Researcher: The target is the secretion activator protein from Desulfobulbus.

Target sequence: MSFARAFAATLQHEGGYSNNPKDKGGETYMGIARNKHPLWEGWPIIDACLHAGHALSLAPGLTDLVREFYRTEFWQPLSCDHIDVVSPEVAEELFEASVNCGPGNGTKFLQRALNALNARERFYPDLVVDGIMGPKTLQAVTMCLRKRSPRLLVRCQNGEQYLHYKAWSQHEDFPGVFGRT

Starting minibinder: MSDEEEDEEFAEIMAKMAEKRGMDFDEETEKILRKLFRKYFDDDDFEKFIRRFRREIRERKRR

In silico complex, binder last:
């Protein structure tokens, strides 16, 4: 239920199919890059549709495969099901940030937000900001939300995401981080 | 805690995060924050937040 809402919100503005030779990301569908995921089960369906001149939006089962890709590559490894029990809003924000910036960065935003909210370790110890979703990070979410609202935690996650984008804009190597999964 | 009190605490936390990174508030900052936070703040609440955040950044520079 929360995954369906997070998926829809995160992917609502995806442009669908793109295969611009000038784009280093290469062939993509709904944010899924063929160069990164060449064995994804959607590609044979896409290939067949493009060969036949059929609309990808009408391809049977393709949307379900996109949804399962994001569930298995993002929602599940990020432990969003566990976080969802405590706060759907935190799980949805973690998912969205991770799709936009990568799972490691999305997890780091959460870990930094939790460290900012622990009242100088009075509520729980500082997390190692390693970008790995594990038992200590999950426990910190629970402990944080005993003291703080989900609203405040989500805003701090967004704040960390903003600081990530600003750091990238100040580095000439990667002026924009908005992009594909 | 009221939403207003939380928004003020968030502005202070955000300013502290930015200070640790040596970051200043500028026009690009406001554009990015508005894009990121538009689904969490209505326009009036965002303007209150951004005014407090700007003030916190300015005051932390003076210390």

Modeller: All structures and changes in binding described here are predictions, not measurements.

Researcher: What happens with histidine in place of the binder's Tyr40?

Modeller: The mutant is about as likely to bind, by the model, so the starting design remains the reference. Histidine gives up tyrosine's hydrogen bond to target Glu93 and its packing against Val154 and Asn158. It keeps a backbone hydrogen bond with Arg155 and forms a hydrogen bond to Asn158, which may compensate.

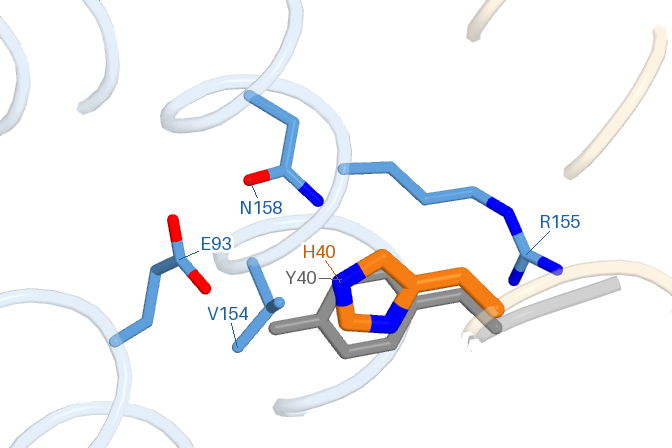
Histidine (orange) in place of Tyr40 (gray), with target Glu93, Val154, Arg155 and Asn158 (blue). Each close-up shows one of several predicted models, with close polar atoms joined by dashes; the text counts only contacts that most of the models share.

Researcher: What about leucine in place of Arg21, methionine in place of Lys35 and phenylalanine in place of Tyr40?

Modeller: The model finds this mutant less likely to bind and cannot place it confidently. Leucine cannot form Arg21's salt bridge to target Glu160, and phenylalanine lacks the hydroxyl that reaches Glu93, while Lys35 only grazes the target. No single substitution can be blamed.

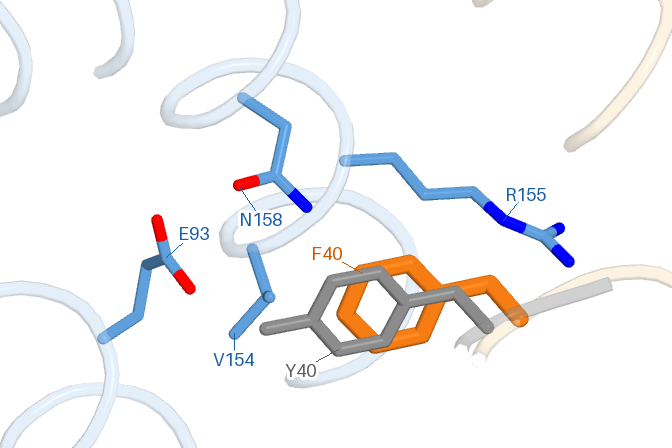
Phenylalanine in place of Tyr40, with target Glu93, Val154, Arg155 and Asn158.

Researcher: And glutamate in place of Asp3, in the binder's first helix?

Modeller: The predicted likelihood of binding hardly moves, and the reference stays. The longer acid keeps aspartate's contacts with target Arg151 and adds a salt bridge. Binder Glu6 and Asp7 already pair with that arginine, so another charge may offer little.

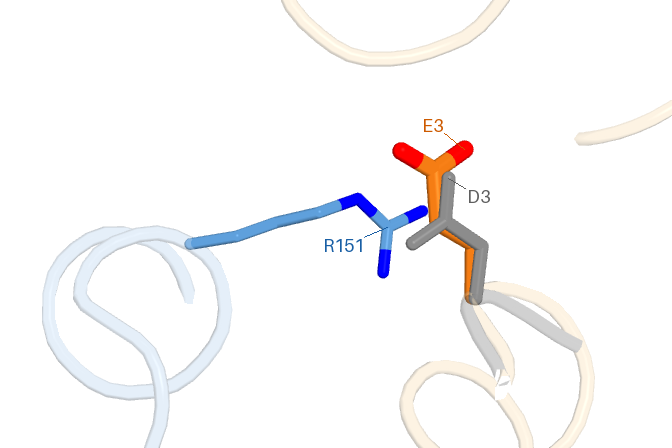
Glutamate in place of Asp3, with target Arg151.

Researcher: Suppose the binder has tyrosine in place of Asp3, lysine in place of Leu36 and histidine in place of Tyr40.

Modeller: That mutant is more likely to bind, by the model, and becomes the reference. Tyr3 lies against target Arg151 without the old backbone hydrogen bond. Lys36 keeps leucine's contact with target Tyr165 but loses Gln161 and Tyr162. His40 bonds as it does alone, and binder Phe37 gains contact with target Gly159. Histidine by itself is neutral, which points to the other substitutions or to the combination.

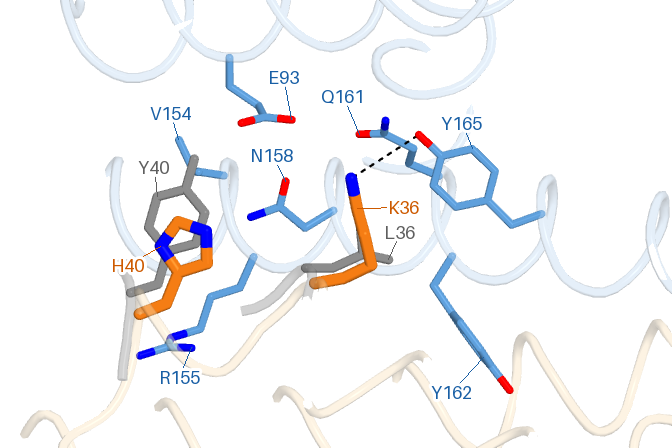
Histidine in place of Tyr40 and lysine in place of Leu36, with target Glu93, Arg155, Asn158, Tyr162 and Tyr165.

Researcher: How does leucine in place of the binder's Glu6 fare?

Modeller: Binding becomes far less likely in the model, with no reliable placement. Glu6 hydrogen-bonds to target Ser149 and forms a salt bridge with Arg151. Leucine can do neither, which suggests these polar links help anchor the first helix.

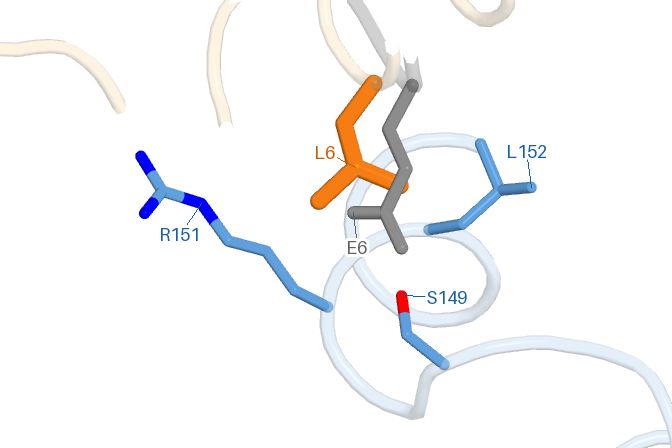
Leucine in place of Glu6, with target Ser149, Arg151 and Leu152.

Researcher: What does asparagine in place of the binder's Arg21 do?

Modeller: By the model, it leaves the binder much less likely to bind. Although arginine sits near the like charge of target Arg112, it pairs with Glu160 and rests on Leu163. Asparagine makes no lasting contact, probably because it is short and neutral.

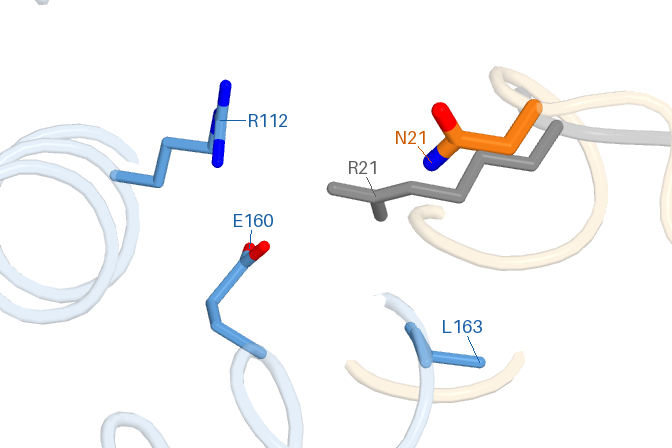
Asparagine in place of Arg21, with target Arg112, Glu160 and Leu163.

Researcher: And proline in place of the binder's Phe10?

Modeller: The predicted chance of binding falls sharply, and the binder's position becomes uncertain. Phenylalanine covers target Arg155 and Cys156. Proline removes that broad surface and lacks the backbone hydrogen a helix needs, so both packing and folding may suffer.

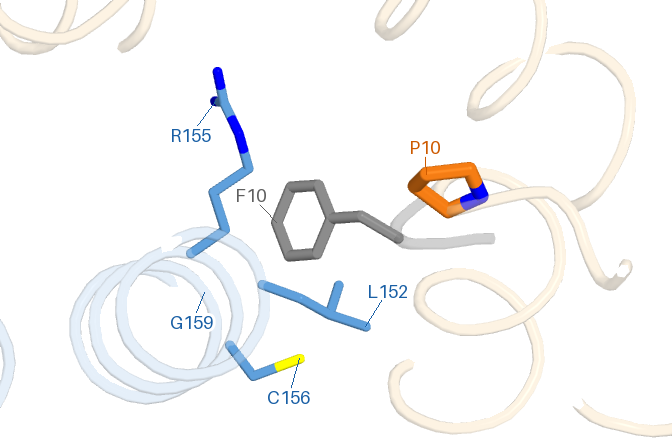
Proline in place of Phe10, laid onto the reference's pose, with target Leu152, Arg155, Cys156 and Gly159.

Researcher: Take asparagine in place of Met17, with aspartate in place of Met23 and threonine in place of Asp26 in the binder's loop.

Modeller: This mutant is less likely to bind, the model says. Asn17 still touches target Leu163 and trades packing on Glu160 for a hydrogen bond. Asp23 keeps Lys166 but loses Leu163 and Ala167, while position 26 only brushes Lys166 either way. Binder Ile13 also shifts from target Cys156 to Ala116. Reduced hydrophobic cover is a plausible cause, though the substitutions cannot be separated.

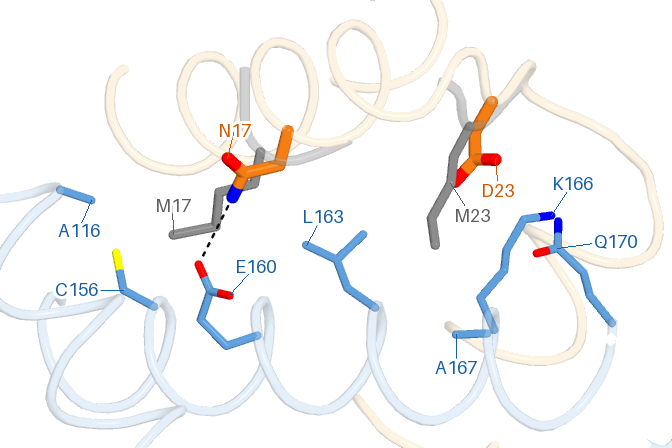
Aspartate in place of Met23 and asparagine in place of Met17, with target Glu160, Leu163, Lys166 and Ala167.

Researcher: What about alanine in place of Thr29, in the binder's second helix?

Modeller: The model makes this mutant far more likely to bind, and it is the new reference. Threonine, by this stage, only skims target Tyr162 and Lys166, whereas alanine settles against Lys166. Binder Lys36 also gains a salt bridge to target Glu93, plus a hydrogen bond and packing with Asn158. A small residue that favors helices may let the whole helix seat better.

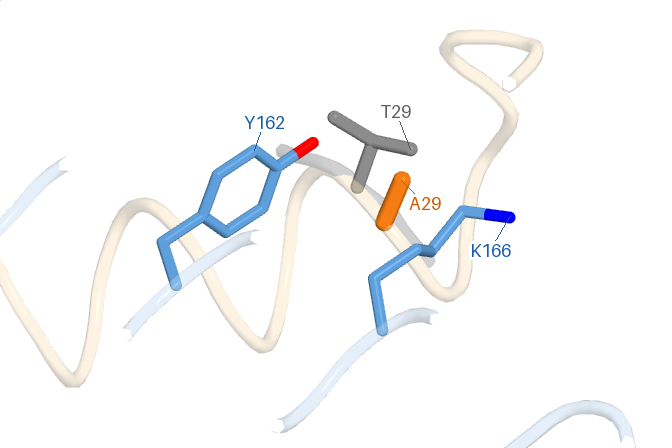
Alanine in place of Thr29, with target Tyr162 and Lys166.

Researcher: And valine in place of the binder's Lys36?

Modeller: It is about as likely to bind in the model, so lysine stays. The salt bridge to target Glu93 and the hydrogen bonds to Asn158 and Gln161 go, but valine nestles against Asn158, Tyr162 and Tyr165. Binder Asp26 also pairs with target Lys166, and binder Phe53 reaches Tyr162. These gains apparently offset the losses.

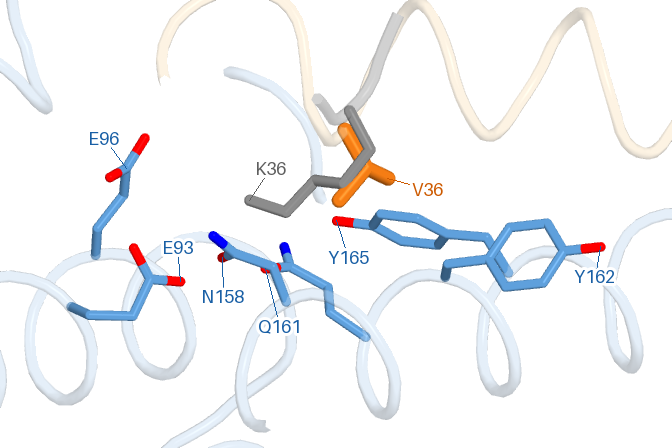
Valine in place of Lys36, with target Glu93, Asn158, Gln161, Tyr162 and Tyr165.

Researcher: How about glutamate in place of Tyr3, alanine in place of Glu6 and tyrosine in place of Ala29?

Modeller: Together they make binding much less likely, by the model, and no dependable arrangement emerges. Alanine cannot keep Glu6's links to target Ser149 and Arg151, and tyrosine may crowd target Lys166. Glutamate at position 3 is tolerated in the starting design, so it seems the weakest suspect.

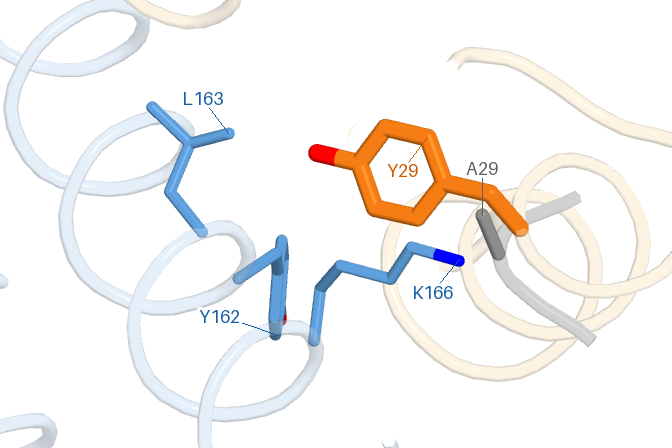
Tyrosine in place of Ala29, with target Tyr162, Leu163 and Lys166.

Researcher: What happens with isoleucine in place of the binder's Leu33?

Modeller: The mutant is far less likely to bind, according to the model. Both side chains touch target Tyr162, so that contact does not explain it. Elsewhere, binder Glu6, Ile32 and His40 lose packing with target Leu152, Lys166 and Asn158, respectively. Isoleucine branches next to the backbone, which perhaps shifts the helices.

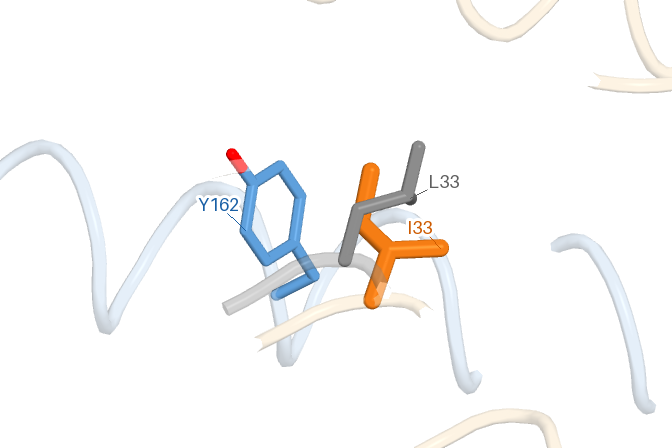
Isoleucine in place of Leu33, with target Tyr162.

Researcher: Suppose the binder has glutamine in place of Phe10, serine in place of Arg21 and valine in place of Ile32.

Modeller: Its modelled chance of binding drops steeply, with no trustworthy fit. Glutamine removes the ring lying on target Leu152, Arg155 and Cys156. Serine cannot form the salt bridge to Glu160, and valine offers less surface to Tyr162, Tyr165 and Lys166. Any of these could contribute.

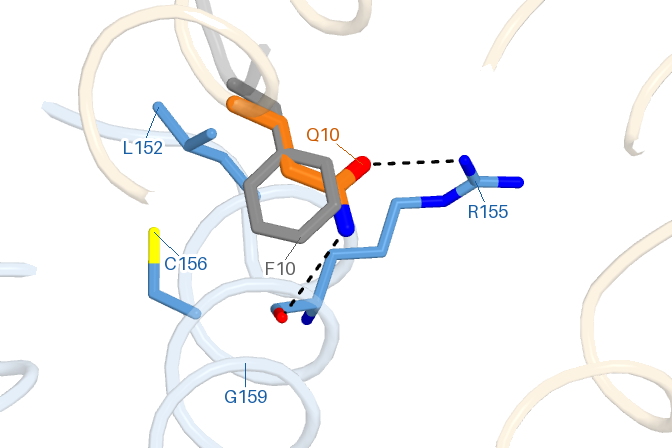
Glutamine in place of Phe10, with target Leu152, Arg155, Cys156 and Gly159.

Researcher: And lysine in place of the binder's Glu6?

Modeller: That is much less likely to bind, by the model, which finds no convincing placement. The acid that engages target Ser149, Arg151 and Leu152 becomes a positive charge that would repel Arg151. Since leucine also fares badly, losing the acid may be enough.

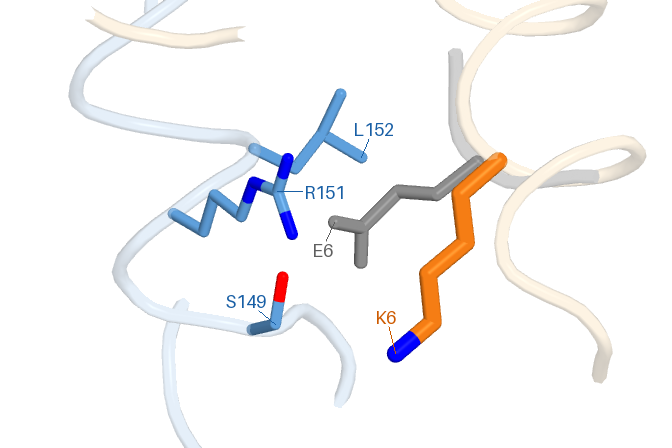
Lysine in place of Glu6, with target Ser149, Arg151 and Leu152.

Researcher: What does glutamine in place of the binder's Lys39 do?

Modeller: Predicted binding becomes far less likely. Lysine forms a salt bridge with target Glu96, while neutral glutamine finds no stable partner. Binder Lys36 also loses its bridge to target Glu93, and binder Glu6 its contact with Leu152. The charge seems to hold the second helix by this acidic patch.

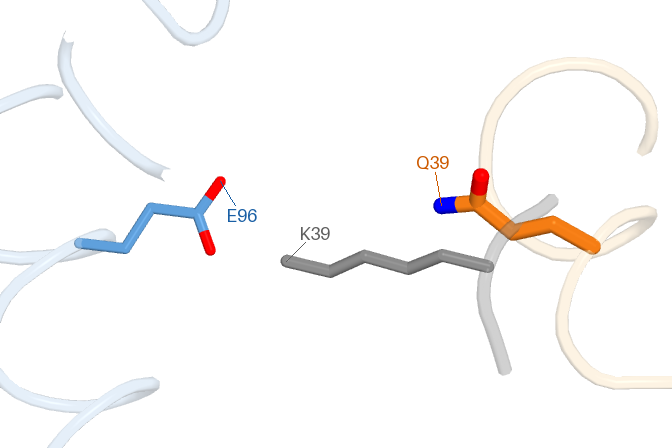
Glutamine in place of Lys39, with target Glu96.

Researcher: And leucine in place of the binder's Met14?

Modeller: This mutant is more likely to bind, by the model, and takes over as the reference. Leucine keeps methionine's contacts with target Gly159 and Tyr162 and adds Leu163. Its forked end probably fills the space beside the glycine more snugly.

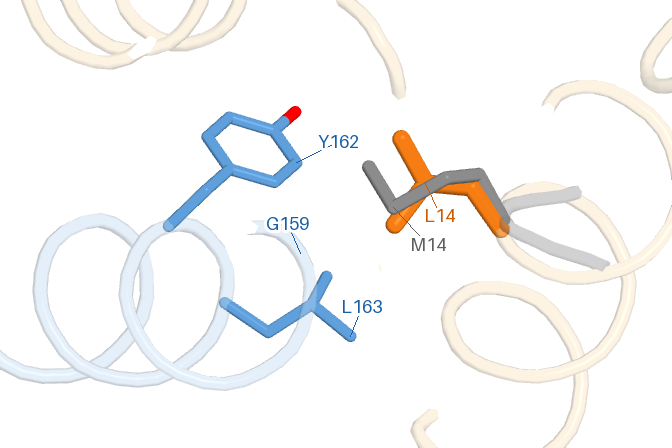
Leucine in place of Met14, with target Gly159, Tyr162 and Leu163.

Researcher: How does tyrosine in place of the binder's Lys36 fare?

Modeller: The model finds it less likely to bind. Tyrosine adds packing with target Tyr162 and Tyr165 and still hydrogen-bonds to Gln161, but loses the Glu93 bridge and the hydrogen bond to Asn158. Valine loses those without penalty, so bulk is the likelier problem. Some neighbors gain contacts, but binder Met23, Ile32 and Phe37 lose target Lys166, Tyr165 and Arg155, respectively.

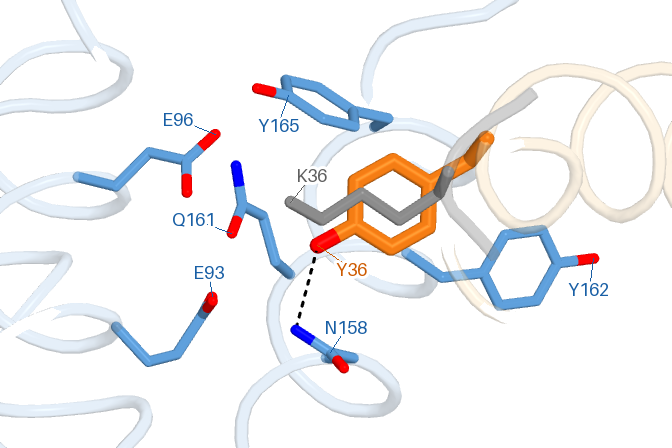
Tyrosine in place of Lys36, with target Glu93, Asn158, Gln161, Tyr162 and Tyr165.

Researcher: What about tyrosine in place of Glu9, isoleucine in place of Leu14 and serine in place of Ala29?

Modeller: Binding is far less likely, by the model. Tyr9 swaps a salt bridge with target Arg148 for a hydrogen bond and packing there, and touches Leu152. Ile14 keeps only Gly159, losing Tyr162 and Leu163. Ser29 gains hydrogen bonds with Lys166 and, through backbone, Tyr162, but binder Ile32 loses target Tyr165 and Lys166. The new bonds seem not to repay the losses, though no substitution is isolated.

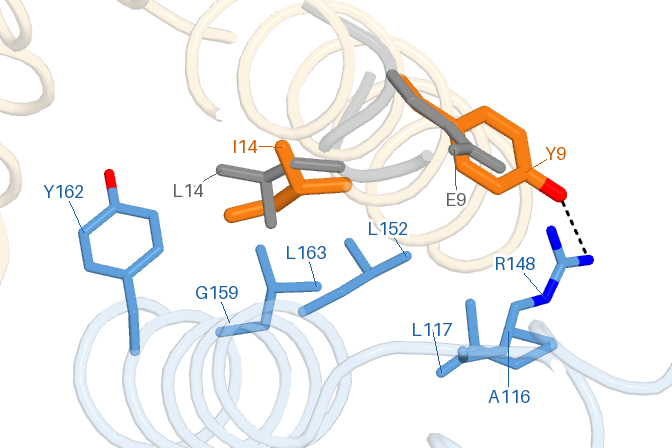
Tyrosine in place of Glu9 and isoleucine in place of Leu14, with target Arg148, Leu152, Gly159, Tyr162 and Leu163.

Researcher: Which design is best overall?

Modeller: The reference carrying Tyr3, Leu14, Ala29, Lys36 and His40. It is far more likely to bind than the start, by the model, and its interface is predicted with confidence.

Final sequence: MSYEEEDEEFAEILAKMAEKRGMDFDEEAEKILRKKFRKHFDDDDFEKFIRRFRREIRERKRR

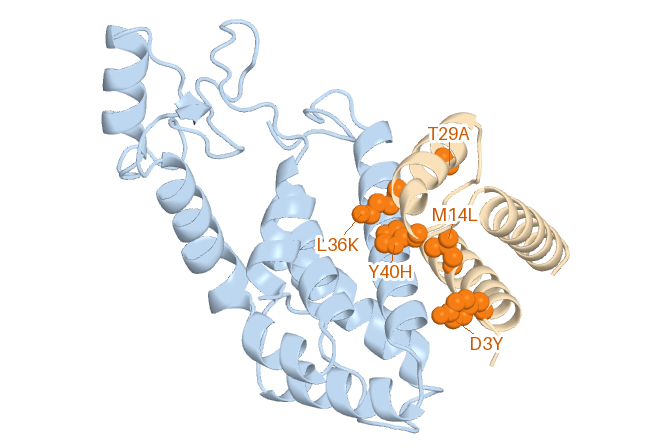
The final complex, with the target pale blue, the binder pale orange and side chains that differ from the start as orange spheres.

Researcher: What does this target want from a binder?

Modeller: The predictions favor hydrophobic cover along the target helix from Arg155 to Ala167. On the binder, that means phenylalanine at 10, leucine at 14 and 33, and a small alanine at 29. Met17, Met23 and Ile32 also contribute contacts, though none is changed alone.

Around that core, they favor complementary charges: binder Glu6 for target Arg151, Arg21 for Glu160 and Lys39 for Glu96. Binder Asp7 and Glu9 supply further salt bridges. Positions 3 and 40 allow some variety, and 36 accepts lysine or valine.

They disfavor removing the charges at 6, 21 or 39, proline at 10, tyrosine at 36, and branching next to the backbone at 29 or 33.